# Designing a helical minibinder against a bS18 acetyltransferase

A protein surface that mixes aromatic rings with charged groups poses a chemical problem: a binder must cover the rings without leaving nearby charges cut off from water and unpaired. Here that surface belongs to [ribosomal protein bS18]-alanine N-acetyltransferase from Bacillota, and the sequence shown may be one domain of it.

Target: MIREMQDRDLEAVLAIEAQAFSSHWTHQQMVYELHENTFAYLYVYEEDGIVLGYIDYWITFDTCQLASIAVSKEARRRGIAKVLMDEMIKAAEAKYCSVISLEVRMSNEPAKSLYQRYGFVEASIRKNYYSDNHEDAILMVKGLGGEW

Starting 93-residue binder: SKREKLKKALEEALEAAKGAPRTLKGYVNFLDDNKPEINKLFEYMAKNYTLEEVYDVAEELIKKYPEYKIFFIPLFQDYQKWFLEEGPEYVFR

Predicted starting complex, target first:
């Protein structure tokens, strides 16, 4: 079930984040996102009290930016990422955003496929974008109508 | 004023970017090619302004220069990510 992220979720979210990403966020950074970043929206997907995935997205101006999304390894391929993406798109539409944007690693084929199914298209290559291994990012965008 | 100093700094960043193609690709390439100077701007912003103060000025600049929205949007998206991931530790204390 999808719901807003709360303080009690942070340990589980950080575990999923560390499992999913080589350069992952700290507890302090998640606390900032949850309590101090007024532009951030954070949701978890849980079953029976167990957090299985999360999303963090930012809405500023008339744009939405996907900051982070991850699903627990043991819960993948169960449609959880779809539920999280649907929440972001619903929120962006409700806020009259004209575009959603994200960066994704060149090597991350599963994420690129997911985003393409949601109508994201490649807009640019950002060279050496990721500081851990200097991997390029693909900047992907999805139009929601309106001018961007 | 403090607000006017930020507006001037961001207008100078826009002026430096005007040699790039007027496309999303052109402006993100500019940001990536000029990362040391952009990071200095970000450090100045983080030291002197809250995220909300920055975005309030950003909204004004986008209204003033609507043809350069396609520069300001990726600039401030990069700022938000940099602030969270690379920003000075003191902003979290």

All structures here are modelled, so every effect on binding is a prediction and none is a measurement.

Each candidate is made from the baseline, the best design so far, and compared with it. Edits carry forward only when the candidate becomes the baseline. Residues belong to the binder unless marked as the target's.

## The surfaces around target Phe61 and Trp58

The first candidate combines p.Lys25Arg, p.Leu51Tyr, p.Ile62Lys and p.Glu86Gln, and is predicted to bind far worse. In helix 3, Tyr51 keeps leucine's contact with target Phe39 and reaches target Thr60 and Phe61, hydrogen bonding to the threonine. Lys62, however, abandons the ring of target Phe61, and the pose shifts. Arg25 still meets target Ser124, while position 86 hardly participates. Trading nonpolar cover for a charge at 62 is a plausible cost.

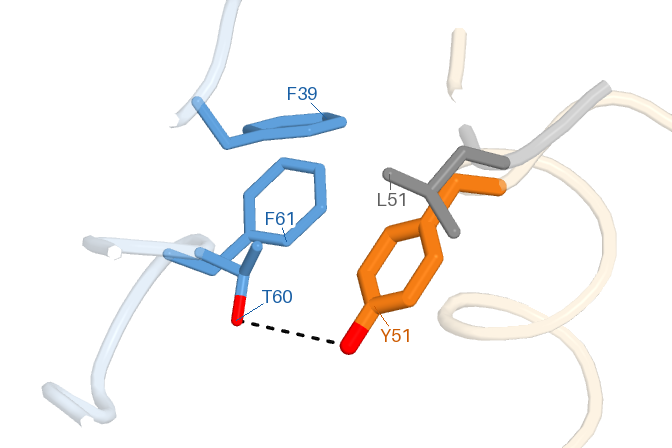
Edit p.Leu51Tyr is shown with the old side chain in gray, overlaid on the new pose, the new one in orange, and target Phe39, Thr60 and Phe61 in blue. In every panel, a dashed line is a polar contact in that particular model; only those that persist from model to model count as bonds in the text.

With p.Lys69Asn and p.Leu84Ile, both in helix 4, predicted affinity falls. Neutral Asn69 loses the salt bridge to target Asp62. Ile84 keeps leucine's contacts, including target Trp25 and Trp58, and adds target Tyr32, so the lost charge pair is the more visible suspect.

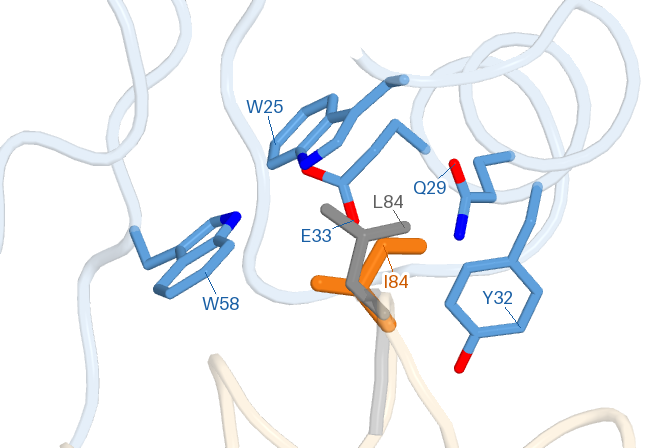
Edit p.Leu84Ile appears among target Trp25, Gln29, Tyr32, Glu33 and Trp58.

The combination p.Asp32Phe, p.Tyr55Phe, p.Lys81Arg and p.Leu84Met is disfavored by the calculation. Phe55 and Met84 retain their predecessors' partners, and Arg81 adds hydrogen bonds and a salt bridge to target Glu103. In helix 2, though, Phe32 gives up the salt bridge to target Arg126 and lies against target Lys127 and Asn128. That loss may outweigh the gains.

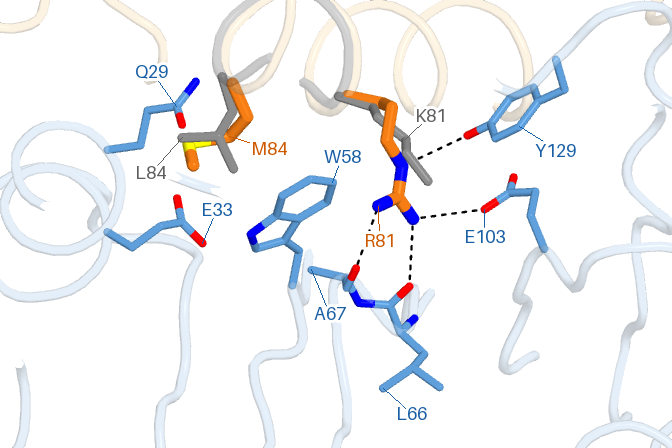
Edits p.Leu84Met and p.Lys81Arg are drawn with target Gln29, Trp58, Glu103 and Tyr129.

## The target strands bearing Gln65 and Glu103

The modelled interaction gets weaker with p.Leu31Asn, p.Asp32Met, p.Leu51Phe and p.Gln77Tyr. Tyr77 reaches target Trp58 but forfeits glutamine's hydrogen bond to target Ser101. Met32 touches target Arg126 without balancing its charge, Phe51 moves from target Phe39 to target Tyr32, and Asn31 loses a marginal contact. Added packing seems a poor exchange for these polar links.

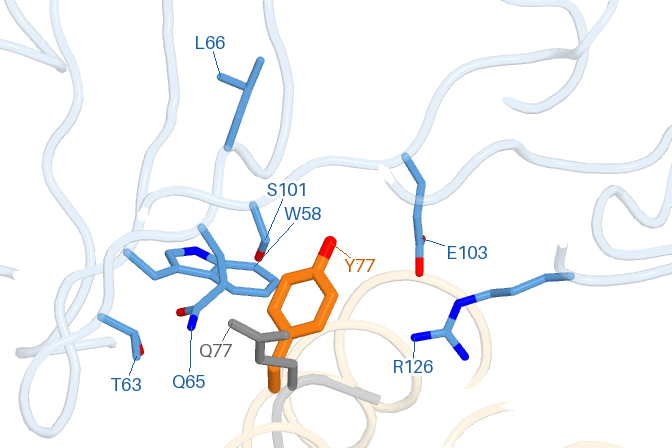
Edit p.Gln77Tyr is shown near target Trp58, Gln65 and Ser101.

Pairing p.Lys5Glu with p.Gln77Arg leaves predicted affinity about the same. Position 5, in helix 1, stays off the interface. Arg77 preserves glutamine's contacts and pairs with target Glu103, but also approaches the positive target Arg126. Attraction and repulsion may cancel.

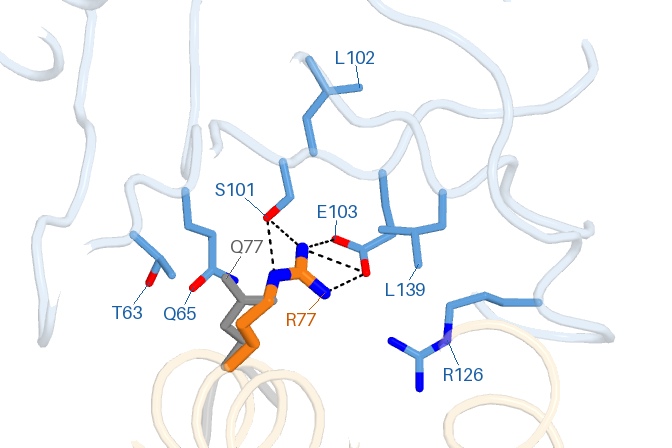
Edit p.Gln77Arg appears with target Gln65, Ser101, Glu103 and Arg126.

A candidate carrying p.Leu24Ser, p.Asp32Ala, p.Lys81Phe and p.Phe83Met is predicted to bind worse. Small Ser24 lets go of target Leu139 and Trp148, and Ala32 releases target Arg126. Phe81 stays on target Trp58 but trades target Tyr129 for other neighbors, while Met83 only grazes target Tyr32. A looser hold by helix 2 probably contributes.

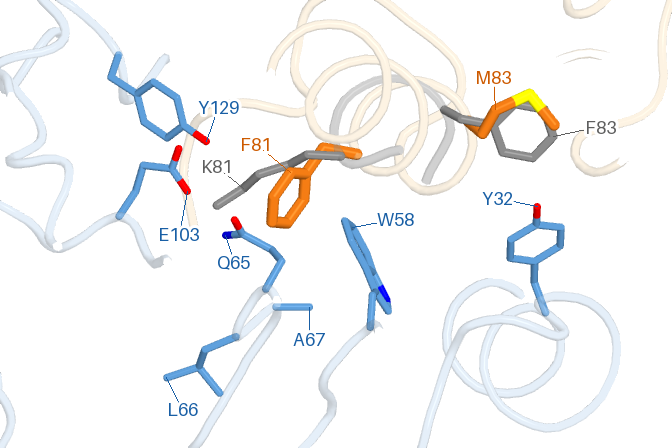
Edits p.Lys81Phe and p.Phe83Met are drawn with target Tyr32, Trp58, Gln65 and Tyr129.

After p.Gln77Ser and p.Leu84Arg, predicted affinity falls. Ser77 hydrogen bonds to target Gln65 in place of target Ser101. Arg84 finds salt bridges with target Glu17 and Asp56, but surrenders leucine's contacts with target Gln29, Glu33 and Trp58. Stripping water from charges is costly, and the new pairs may not repay it.

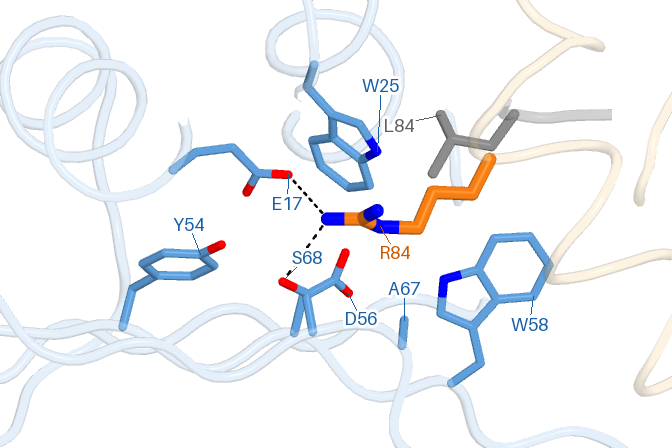
Edit p.Leu84Arg is shown among target Glu17, Trp25, Asp56 and Trp58.

## Around target Leu139, Asp62 and Tyr32

With p.Leu24Asn and p.Asp32Glu, the modelled interaction gets much weaker. Polar Asn24 loses target Trp148 and merely brushes target Ala123 and Leu139. Glu32 keeps the salt bridge to target Arg126, though not aspartate's packing there. Uncovering the nonpolar patch is a likely cost, but neither edit is tested alone.

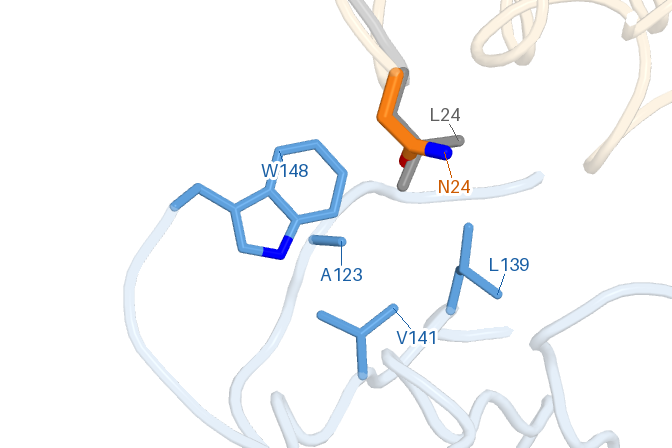
Edit p.Leu24Asn appears beside target Ala123, Leu139, Val141 and Trp148.

The helix 4 edits p.Ile73Tyr and p.Pro74Trp are favored by the calculation, and this candidate becomes the baseline. Where proline has no lasting contact, Trp74 rests on target Ser101 and Leu139. Removing proline may also steady the helix. Tyr73 keeps isoleucine's contacts with target Phe61 and Thr63 and hydrogen bonds to target Asp62, which loses its salt bridge to binder Lys69.

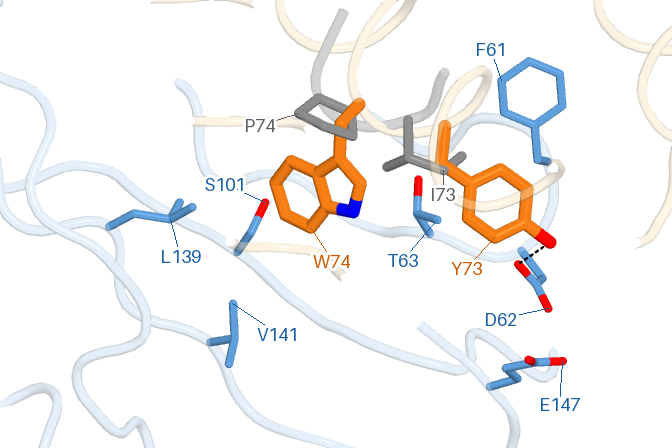
Edits p.Ile73Tyr and p.Pro74Trp are drawn with target Phe61, Asp62, Ser101 and Leu139.

Adding p.Leu24Ile and p.Phe92Tyr makes little difference to predicted binding, so the baseline stands. Ile24 retains target Trp148 but drops target Ala123 and Leu139, and Tyr92, in the terminal loop, leaves target Gln28. Hydrogen bonds gained elsewhere may compensate.

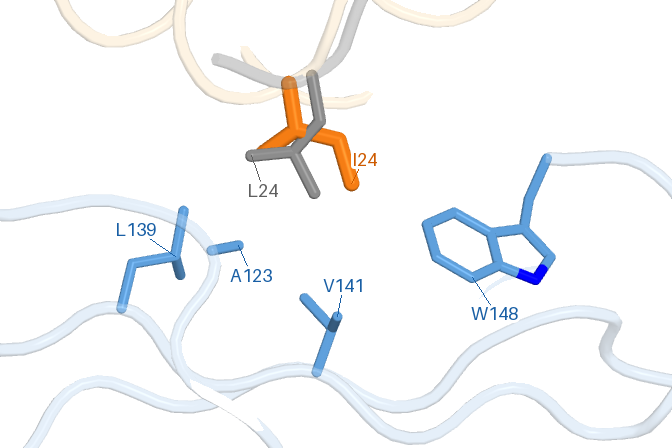
Edit p.Leu24Ile is shown with target Ala123, Leu139, Val141 and Trp148.

With p.Lys5Glu, p.Tyr73Ile, p.Phe83Leu and p.Pro88Leu, predicted affinity rises, and all four edits enter the baseline. Near the end of helix 4, Pro88 only skims target Gln29, whereas Leu88 covers target Gln28, Gln29 and Tyr32. Leu83 largely withdraws from that tyrosine, and Glu5 makes no contact. Restoring Ile73 removes the hydrogen bond to target Asp62, while binder Lys69 regains its salt bridge there. Leu88 is a plausible source of the gain, although its effect is not isolated.

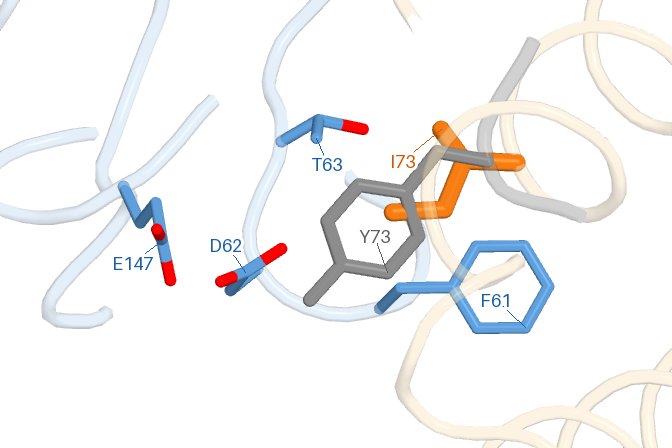
Edit p.Tyr73Ile appears with target Phe61, Asp62, Thr63 and Glu147.

The set p.Leu24Met, p.Asp32Glu, p.Leu51Phe and p.Glu85Gln is predicted to bind worse. Met24 exchanges target Leu139 for target Ala123, while the other edited positions keep their partners. Elsewhere Ile73 leaves target Phe61 and Lys81 loses its hydrogen bond to target Tyr129, but Gln80 gains hydrogen bonds. The contacts offer no clear explanation.

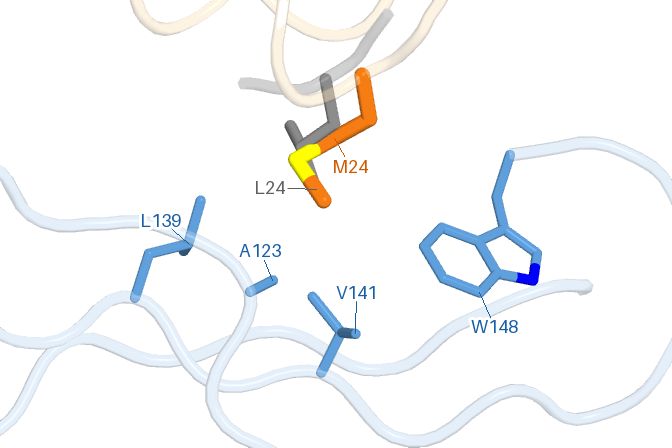
Edit p.Leu24Met is drawn beside target Ala123, Leu139, Val141 and Trp148.

## The contact faces of binder helices 2 and 4

Together, p.Ile70Thr, p.Ile73Glu, p.Gln77Val and p.Leu83Ile leave the modelled interaction essentially unchanged and are not kept. Thr70 loosens contact with target Trp148, Glu73 brings a like charge near target Asp62, and Val77 loses a hydrogen bond to target Thr63. New packing, including Ile83 against target Tyr32, may offset these costs.

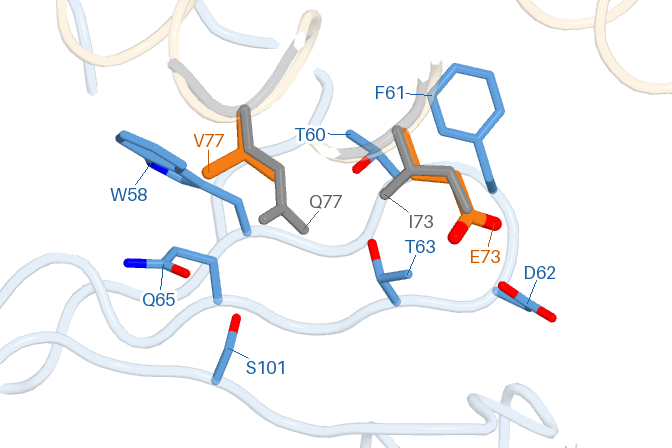
Edits p.Ile73Glu and p.Gln77Val are shown with target Phe61, Asp62, Thr63 and Gln65.

The pair p.Asp32Val and p.Leu83Ser is strongly disfavored by the calculation. Val32 loses both packing and charge pairing with target Arg126, while Ser83 loses only a faint contact with target Tyr32. This points toward position 32, though both new residues also tend to suit helices poorly.

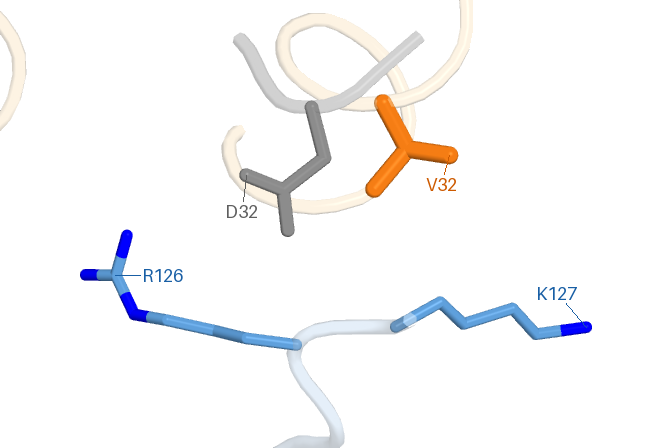
Edit p.Asp32Val appears beside target Arg126 and Lys127.

With p.Ile73Thr, p.Asp78Tyr, p.Gln80Trp and p.Leu84Tyr, predicted affinity falls sharply. Thr73 loses target Thr63, and Tyr78 replaces a salt bridge to target Arg126 with packing and a hydrogen bond. Trp80 spreads onto target Tyr32 and Asn37, and Tyr84 hydrogen bonds to target Glu33, but binder Glu52, Gln77 and Leu88 lose contacts. The lost charge and the added bulk may both disturb the fit.

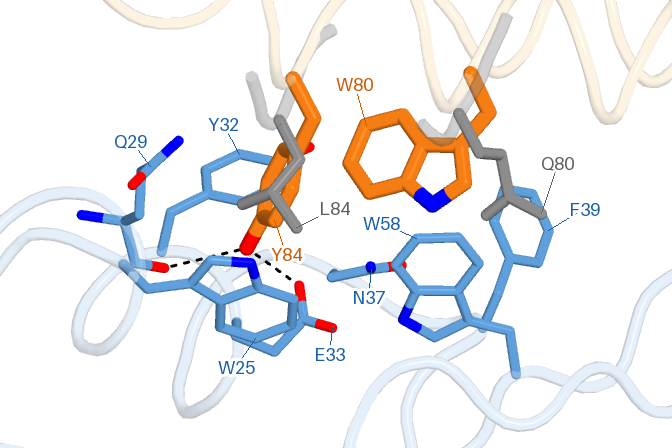
Edits p.Leu84Tyr and p.Gln80Trp are drawn among target Trp25, Tyr32, Glu33, Asn37 and Trp58.

## The whole interface

The best design carries p.Lys5Glu, p.Pro74Trp, p.Phe83Leu and p.Pro88Leu. It is predicted to bind far better than the start, and its interface is modelled with confidence.

Final binder: SKREELKKALEEALEAAKGAPRTLKGYVNFLDDNKPEINKLFEYMAKNYTLEEVYDVAEELIKKYPEYKIFFIWLFQDYQKWLLEEGLEYVFR

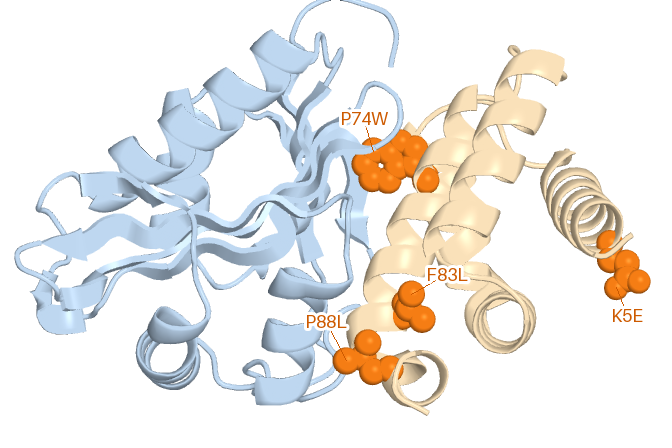
The final complex shows the target in pale blue and the binder in pale orange, with side chains that differ from the start as orange spheres.

Because edits come in groups, preferences at single positions remain inferences. The predictions favor substantial nonpolar side chains in place of two helix 4 prolines: Trp74 against target Leu139, and Leu88 against target Gln28, Gln29 and Tyr32. They favor keeping leucine or isoleucine at 24 by target Trp148, Leu51 on target Phe39, Tyr55 and Ile62 around target Phe61, and Leu84 beside target Trp25.

They also favor matched charges, with Asp32 and Asp78 facing target Arg126, Lys69 facing target Asp62, and Lys81 facing target Glu103. Positions 73, 77 and 83 tolerate some variety. The changes to avoid, on these predictions, are polar residues at 24, aromatic rings at 51, and replacements for Asp32 or Leu84, since even conservative ones appear only in disfavored candidates.